The target is a bacterial DUF736 domain-containing protein.

Target sequence: MATIGTFTADKDGFTGTLRTLTLNVKAKLVPNDKGDNEHAPDFRVQAAGYDIGAAWRKVSKAERLYISVTLDDPSFPATVYARLIEEEGGTHNLIWSRSKPQVA

Starting nanobody, numbered sequentially along the chain: EVQLVESGGGVVQPGGSLRLSCAASGFTLGLALMYWYRQAAGIERELIASIFLVDHIRYVDSVKGRFTISRDNSENTMYLQMNSLRAEDTGLYYCASSRSLRYEGPRSRIDYWGQGTLVTVSS

Backbone model:
């Protein structure tokens, strides 16, 4: 697993950067209008004016809240799976994992 | 600008019921960790209930079974249904919200507070 981004909370979303060996872009998690569909994403992930992914609020088995993030853009060779996790002090780290996250 | 506005307080007999509302503006209430606090005269504010997801709701023991927290995301409003009210429930009731993902009970970080709504339970 690796940290691929750093975000800070704003009033109802997150703003930060995606940083990998080949990426260094500003990104946002913005609220998504789910309508009546509780399974729809809670957030859209945007970078450079493009929607590049989606995100869902989740609770881990340890009863810790996190955001499950999926990034998928034509420039990516495969879907990126990550978790947005709050650290002490309010910084949020986007932690990449090669395994697909479990659907809640 | 973020605002939280409580309403629904009033005077009620012991054993009665009240429903409090917390209307939010400037953010999406359904995406936040939301709380109800209360404050009796001469006492610090006390966390009484919290909600993150519909199935992740917590209450303190003194209100469990009597109070029910809920929210209506289409109205951007949180509710507290208070039943079987007692004299010791008298106080100023606040809604609060956090941008944090860390729930730490009474030690949880609160970013926004409402101004409160008064509940008086008297014979």
């Amino acid at each position: 697993m690796a940290t691929i981004g750093t975000f800070t909370a704003d009033k109802d979303g997150f703003t930060g950067t995606l940083r990998t060996l080949t990426l260094n872009v500003k990104a946002k998690l913005v609220p998504n209008d789910k309508g009546d569909n509780e399974h729809a994403p809670d957030f859209r992930v945007q970078a450079a004016g493009y929607d590049i992914g989606a995100a869902w609020r989740k609770v881990s088995k340890a009863e810790r809240l996190y955001i499950s993030v999926t990034l998928d853009d034509p420039s990516f060779p495969a879907t990126v799976y990550a978790r947005l996790i709050e650290e002490e002090g309010g910084t949020h780290n986007l932690i990449w994992s090669r395994s697909k996250p479990q659907v809640a | 600008e973020v605002q939280l506005v409580e309403s629904g307080g009033g005077v009620v007999q012991p054993g009665g019921s009240l429903r409090l509302s917390c209307a939010a503006s400037g953010f999406t209430l359904g995406l936040a960790l939301m709380y109800w606090y209360r404050q009796a005269a001469g006492i610090e504010r006390e966390l009484i209930a919290s909600i993150f997801l519909v199935d992740h709701i917590r209450y303190v023991d003194s209100v469990k079974g009597r109070f029910t927290i809920s929210r209506d995301n289409s109205e951007n409003t949180m509710y507290l249904q208070m039943n079987s009210l007692r004299a010791e429930d008298t106080g100023l009731y606040y809604c609060a919200s956090s941008r944090s993902l860390r729930y730490e009970g009474p030690r949880s970080r609160i970013d926004y507070w409402g101004q409160g709504t008064l509940v008086t339970v008297s014979s």

Every structure described here, and every gain, loss or unchanged result, is a computational estimate rather than a measurement.

The first candidate is H56L/S100H. In the starting binder, His56 of CDR2 rests against target Val59, and Ser100 of CDR3 hydrogen-bonds to target Glu86. H56L/S100H is expected to weaken binding, so the starting design remains the incumbent. The complex cannot be modelled reliably, which leaves the new contacts unknown. A histidine ring may not fit where the small serine hydroxyl meets Glu86, but this pair alone cannot show which mutation is responsible.

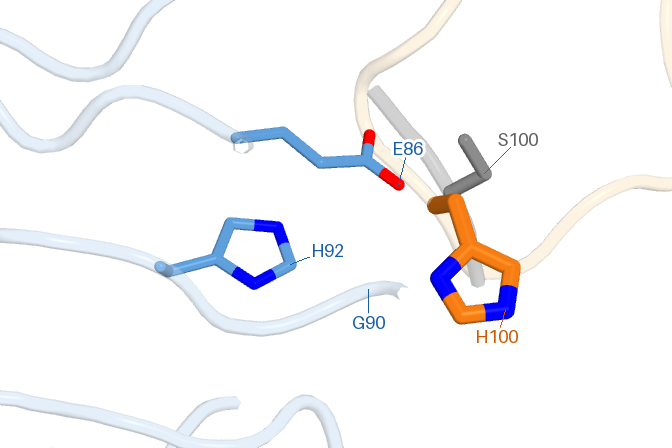
S100H beside target Glu86, Gly90 and His92, with the old side chain in gray, the new one in orange and target residues in blue. In every panel, a dashed line is a polar contact in that particular model; the text goes by what most predictions agree on, which may be fewer bonds.

R99H replaces a CDR3 arginine that only grazes target Ala9, Asp10 and Lys11. Predicted affinity shows no real departure from the incumbent, and the mutation is not kept. His99 lies against target Lys11 and hydrogen-bonds to its backbone, while binder Val2, Leu53 and Leu101 pick up target Lys11, Leu65 and Phe14, respectively. These added contacts bring no evident benefit.

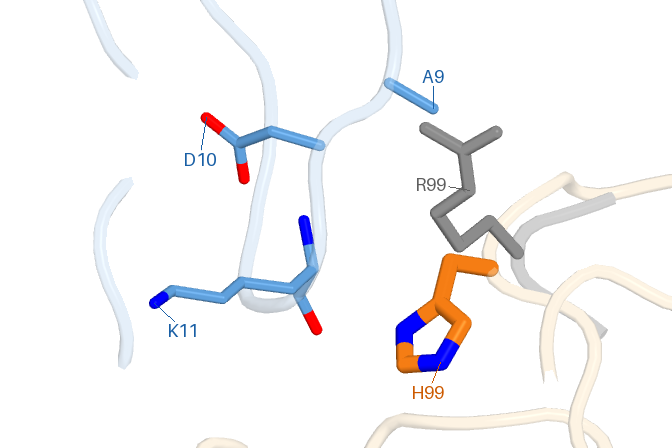
R99H next to target Ala9, Asp10 and Lys11.

F27Y/Y103M changes Phe27 of CDR1, which leans on target Lys11, and Tyr103 of CDR3, which has no consistent partner on the target. Modelled binding deteriorates after the two mutations, and both are dropped. No dependable structure emerges. The cost could come from the added hydroxyl at position 27 or from a role of Tyr103 in shaping its own loop.

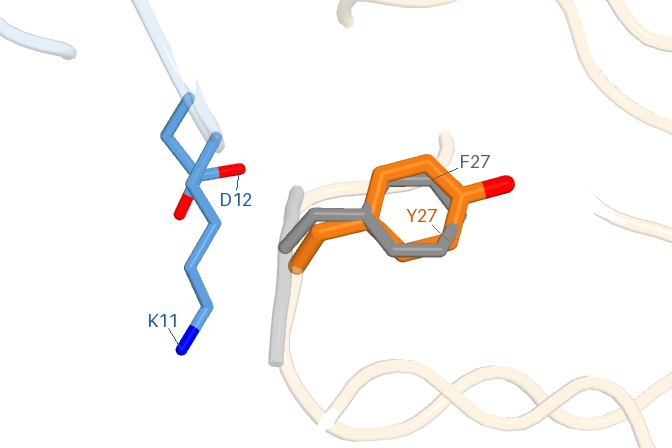
F27Y with target Lys11 and Asp12.

G26L puts a side chain on a CDR1 glycine that brushes target Lys11. It is expected to leave binding about as it is, and the incumbent stands. Leu26 makes the same marginal contact, and binder Val2 also reaches Lys11. The leucine probably finds little target surface to bury itself against.

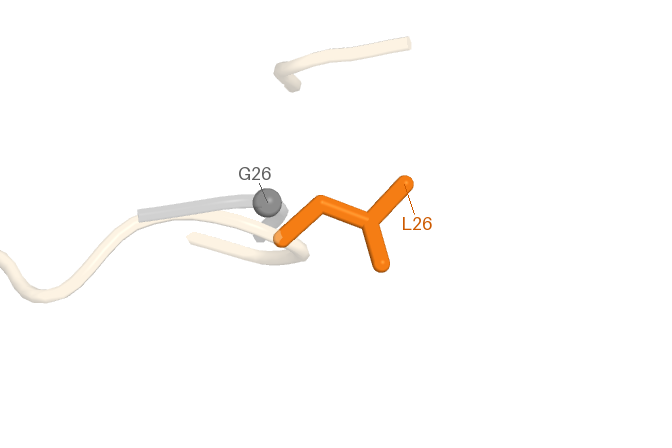
G26L, with no target residue near enough to be drawn.

S100H now comes alone, replacing the serine that hydrogen-bonds to target Glu86. Computed affinity declines from that of the incumbent, so Ser100 stays. The binder's placement is too uncertain to read contacts from, though the result fits a need for a small hydrogen-bond donor here. This mutation could account for the first candidate's loss by itself, leaving the effect of H56L unresolved.

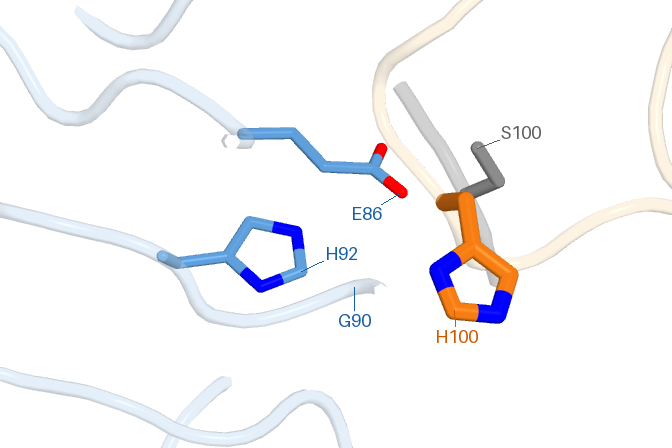
S100H as a single mutation, near target Glu86, Gly90 and His92.

T28V/G30V alters two CDR1 residues. Thr28 sits against target Asp12 and hydrogen-bonds to it through both side chain and backbone, while the backbone of Gly30 bonds to target Arg57. Predicted binding deteriorates sharply, and the pair is discarded. There is no trustworthy model of this complex. Valine keeps threonine's shape but lacks its hydroxyl, and in place of glycine it restricts the backbone, so either change could be costly.

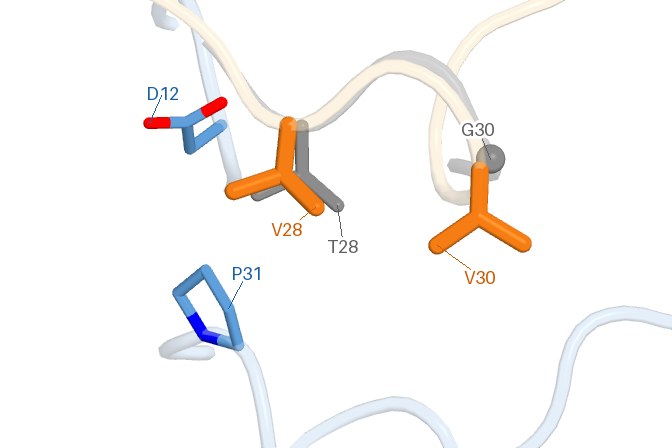
T28V/G30V with target Asp12 and Pro31.

L31R replaces the CDR1 leucine nestled among target Pro31, Asp42, Phe43 and Arg57. The mutation is expected to weaken binding greatly and is not carried forward. The new side chain cannot be placed with any certainty. A site lined by proline and phenylalanine probably suits a compact hydrophobic residue, whereas arginine is longer and would bring a positive charge toward target Arg57.

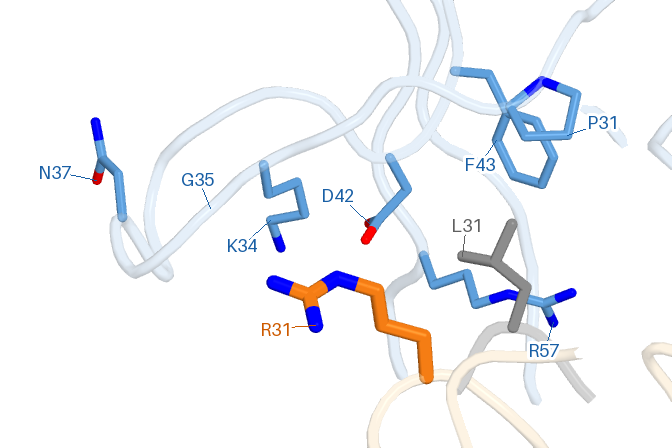
L31R among target residues including Pro31, Asp42, Phe43 and Arg57.

R99K/R102L exchanges two CDR3 arginines. Arg99 skims target Ala9, Asp10 and Lys11, and Arg102 lies along target Glu86, close to the like charge of target Arg64. Predicted affinity falls below the incumbent's, and both arginines stay. The bound arrangement is unresolved. Any relief of repulsion from Arg64 seems to be outweighed, perhaps by the loss of a positive charge beside Glu86, although R99K may contribute.

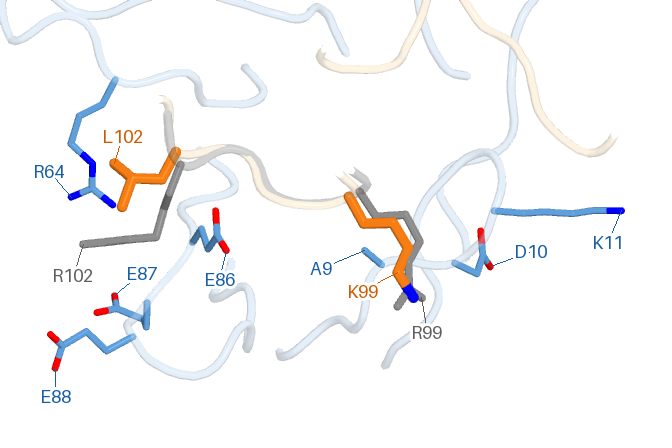
R99K/R102L with target Ala9 to Lys11, Arg64 and Glu86 to Glu88.

R102H changes only the arginine beside target Glu86 and Arg64. Computed binding deteriorates severely, and the incumbent is unchanged. The prediction does not settle on a reliable complex. Histidine is shorter and mostly uncharged, so it is probably a poor partner for the acidic stretch of target Glu86, Glu87 and Glu88.

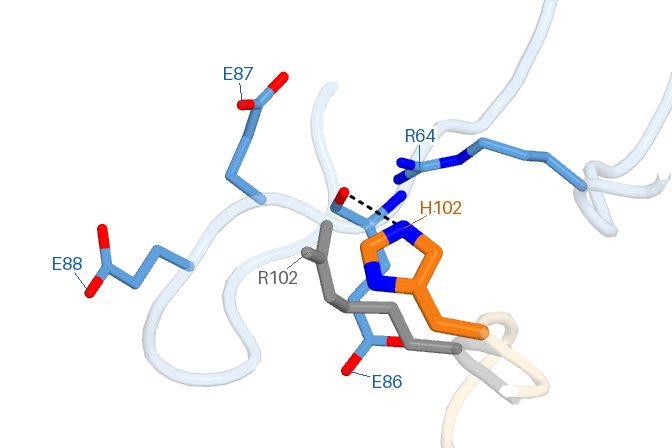
R102H facing target Arg64, Glu86, Glu87 and Glu88.

A32H enlarges a CDR1 alanine that makes no lasting contact with the target. It is expected to improve binding, and this candidate becomes the incumbent. His32 hydrogen-bonds to target Asp12 and to the backbone of target Lys11, and binder Arg102 gains contact with target Glu88. The imidazole can both donate and accept hydrogen bonds, and it likely helps by reaching a polar loop that alanine leaves unengaged from this position.

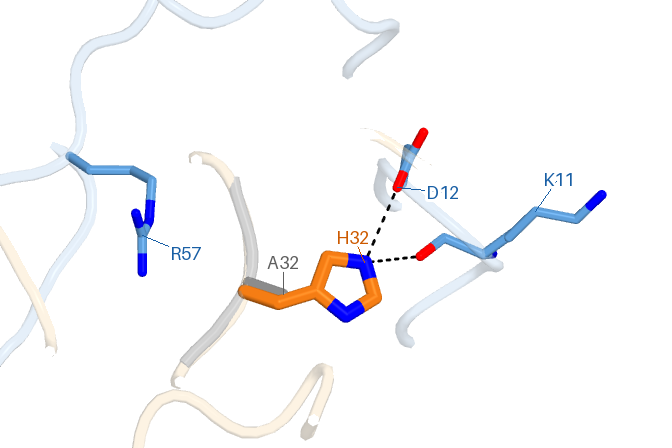
A32H beside target Lys11, Asp12 and Arg57.

L31R is next made in the His32 background, where binder Leu31 touches target Asp12, Pro31, Asp42 and Phe43. Modelled affinity drops far below the incumbent's, and the leucine is retained. Again there is no credible structure to inspect. The neighbouring histidine apparently does nothing to make this site accept a long, charged side chain.

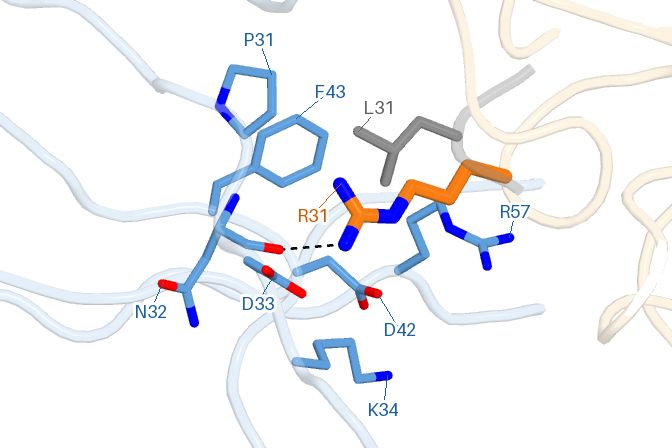
L31R in the His32 background, with target residues including Pro31, Lys34, Asp42, Phe43 and Arg57.

R102K swaps one basic residue for another where the incumbent's arginine runs along target Glu86, Glu87 and Glu88. Predicted binding deteriorates, so Arg102 stays. Lys102 keeps the contact with Glu86 and forms a salt bridge with Glu88, but it no longer touches Glu87 and sits near positively charged target Arg64. Charge alone seems insufficient, and arginine's broad, flat guanidinium group may cover this acidic surface better than the alternatives.

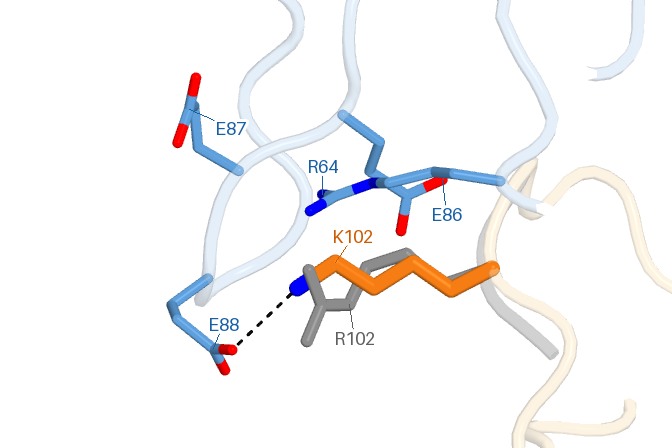
R102K with target Arg64 and Glu86 to Glu88.

F52I/L53I places adjacent isoleucines in CDR2. In the incumbent, Phe52 makes only glancing contact with target Arg57, and Leu53 rests on target Arg57 and Lys58. The pair is expected to improve binding and joins A32H in the new incumbent. Ile52 makes a backbone hydrogen bond to Arg57 and meets target Leu65, while Ile53 lies against target Val59. Elsewhere, binder Leu101 gains target Phe14, binder Gly30 loses its bond to Arg57, and framework Arg71 is no longer close to that like charge. The beta-branched side chains may help CDR2 fit along the target strand, though neither mutation can be credited separately.

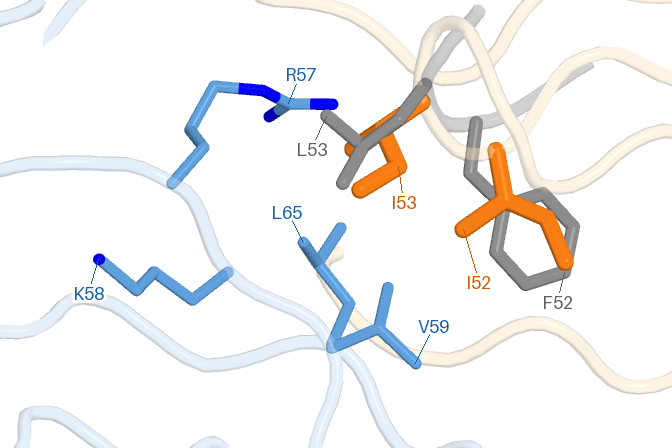
F52I/L53I against target Arg57, Lys58, Val59 and Leu65.

S100L/R102N changes the residues on either side of binder Leu101. Ser100 hydrogen-bonds to target Glu86. Arg102, near target Arg64, lies against target Glu86 and Glu88, bonding to the backbone of the former and forming a salt bridge with the latter. Computed affinity declines steeply from the incumbent's, and neither mutation is kept. Leu100 contacts target Asp12, Gly13 and Phe14 instead, and Asn102 scarcely reaches Arg64 and Glu86.

The rest of the interface shifts too. Binder Gly26 and Arg99 lose their contacts with target Lys11, and Leu31 loses target Phe43. Binder Val54 meets target Glu38, Gly30 regains its bond to target Arg57, and Arg71 is again near that arginine. Giving up the polar contacts with the glutamates is a plausible cause, with each mutation's share unknown.

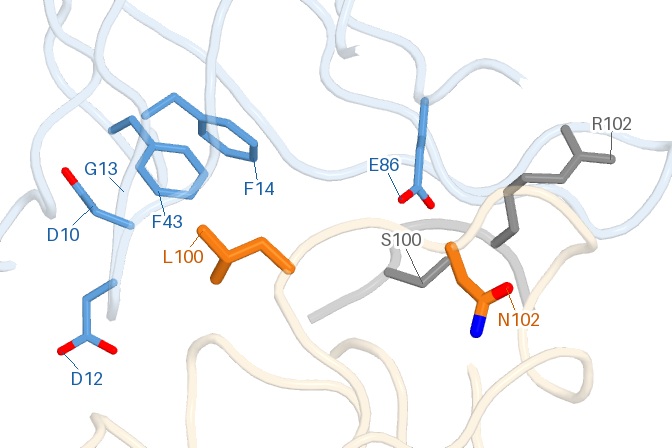
S100L/R102N, with the old binder overlaid on the new pose, near target residues including Asp12, Gly13, Phe14 and Glu86.

R58N replaces the CDR2 arginine that forms a salt bridge with target Glu63. Modelled binding remains comparable, and the incumbent keeps its arginine. Asn58 has no persistent contact with the target, which suggests that the salt bridge contributes little, as is common for ion pairs that compete with water.

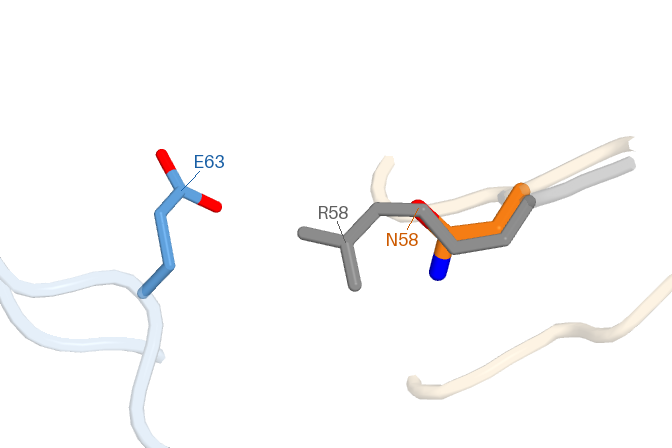
R58N with target Glu63.

L33I changes the branching of a CDR1 side chain that touches target Leu65. It is expected to improve binding and is carried into the incumbent. Ile33 still touches Leu65, and binder Ile53 gains contact with target Lys58. So small a change in contacts does not clearly explain the gain, though isoleucine may seat the neighbouring loops more favorably.

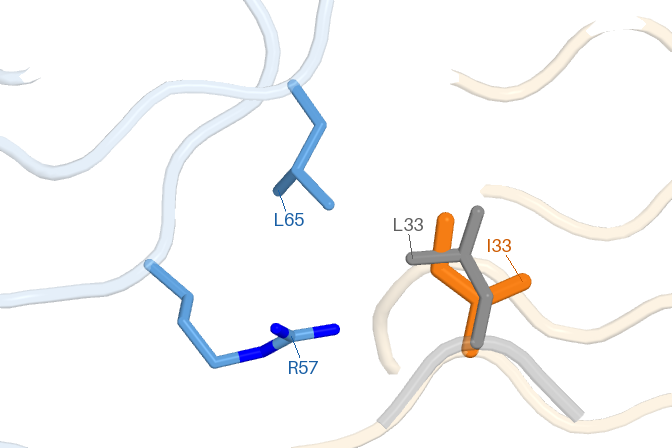
L33I near target Arg57 and Leu65.

L31F introduces an aromatic ring where binder Leu31 fits among target Asp12, Pro31, Asp42 and Phe43 and makes a backbone hydrogen bond to target Arg57. Predicted affinity shows a large decline from the incumbent, and the mutation is rejected. Phe31 keeps all of those contacts, but binder His32 loses its hydrogen bond to Asp12. The ring may crowd the site and disturb its neighbour. Together with the arginine results, this suggests that size and shape matter here, and that being hydrophobic is not enough.

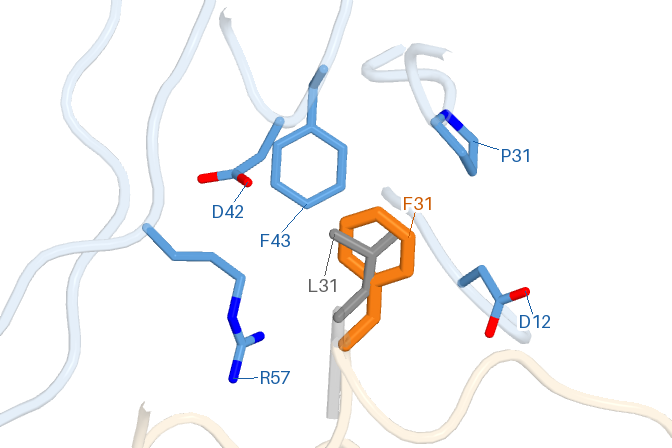
L31F among target Asp12, Pro31, Asp42, Phe43 and Arg57.

The best design overall carries A32H/L33I/F52I/L53I. It is predicted to bind far better than the starting nanobody, and its interface is modelled with confidence.

Final sequence: EVQLVESGGGVVQPGGSLRLSCAASGFTLGLHIMYWYRQAAGIERELIASIIIVDHIRYVDSVKGRFTISRDNSENTMYLQMNSLRAEDTGLYYCASSRSLRYEGPRSRIDYWGQGTLVTVSS

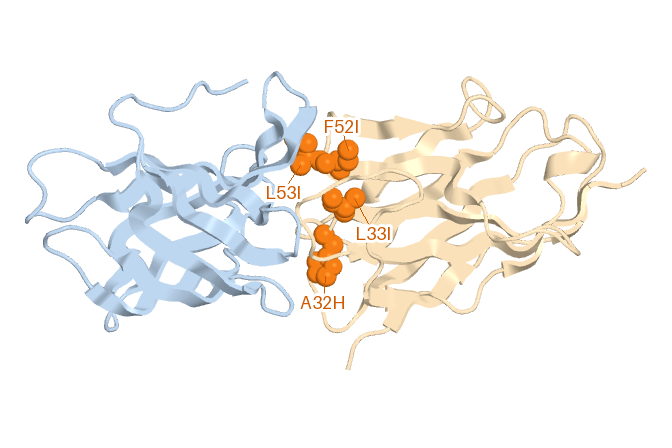
The whole final complex, with the target in pale blue, the binder in pale orange and the side chains of A32H/L33I/F52I/L53I as orange spheres.

Against this target, the predictions favor aliphatic side chains on the hydrophobic patches, supported by well-placed polar groups. Binder Leu31 fills the site at target Pro31 and Phe43, and isoleucines at binder positions 33, 52 and 53 cover target Leu65 and the strand from Arg57 to Val59. Binder Leu101 lies against target Phe14, Leu65, Ile67, Glu86 and His92, although no candidate tests it. The target's Lys11 and Asp12 loop is best served by hydrogen-bonding partners, with histidine at binder position 32 alongside Thr28. Around target Glu86 and Glu88, the preferred binder residues are a small serine at 100 and arginine at 102, despite the nearby target Arg64.

The predictions argue against arginine or phenylalanine at binder position 31, histidine at 100, and replacing Arg102, even with lysine. T28V/G30V and F27Y/Y103M are disfavored as pairs. Binder positions 26, 58 and 99 tolerate the single mutations tried without a predicted gain, so a contact added or lost there is a poor guide to which design ranks higher.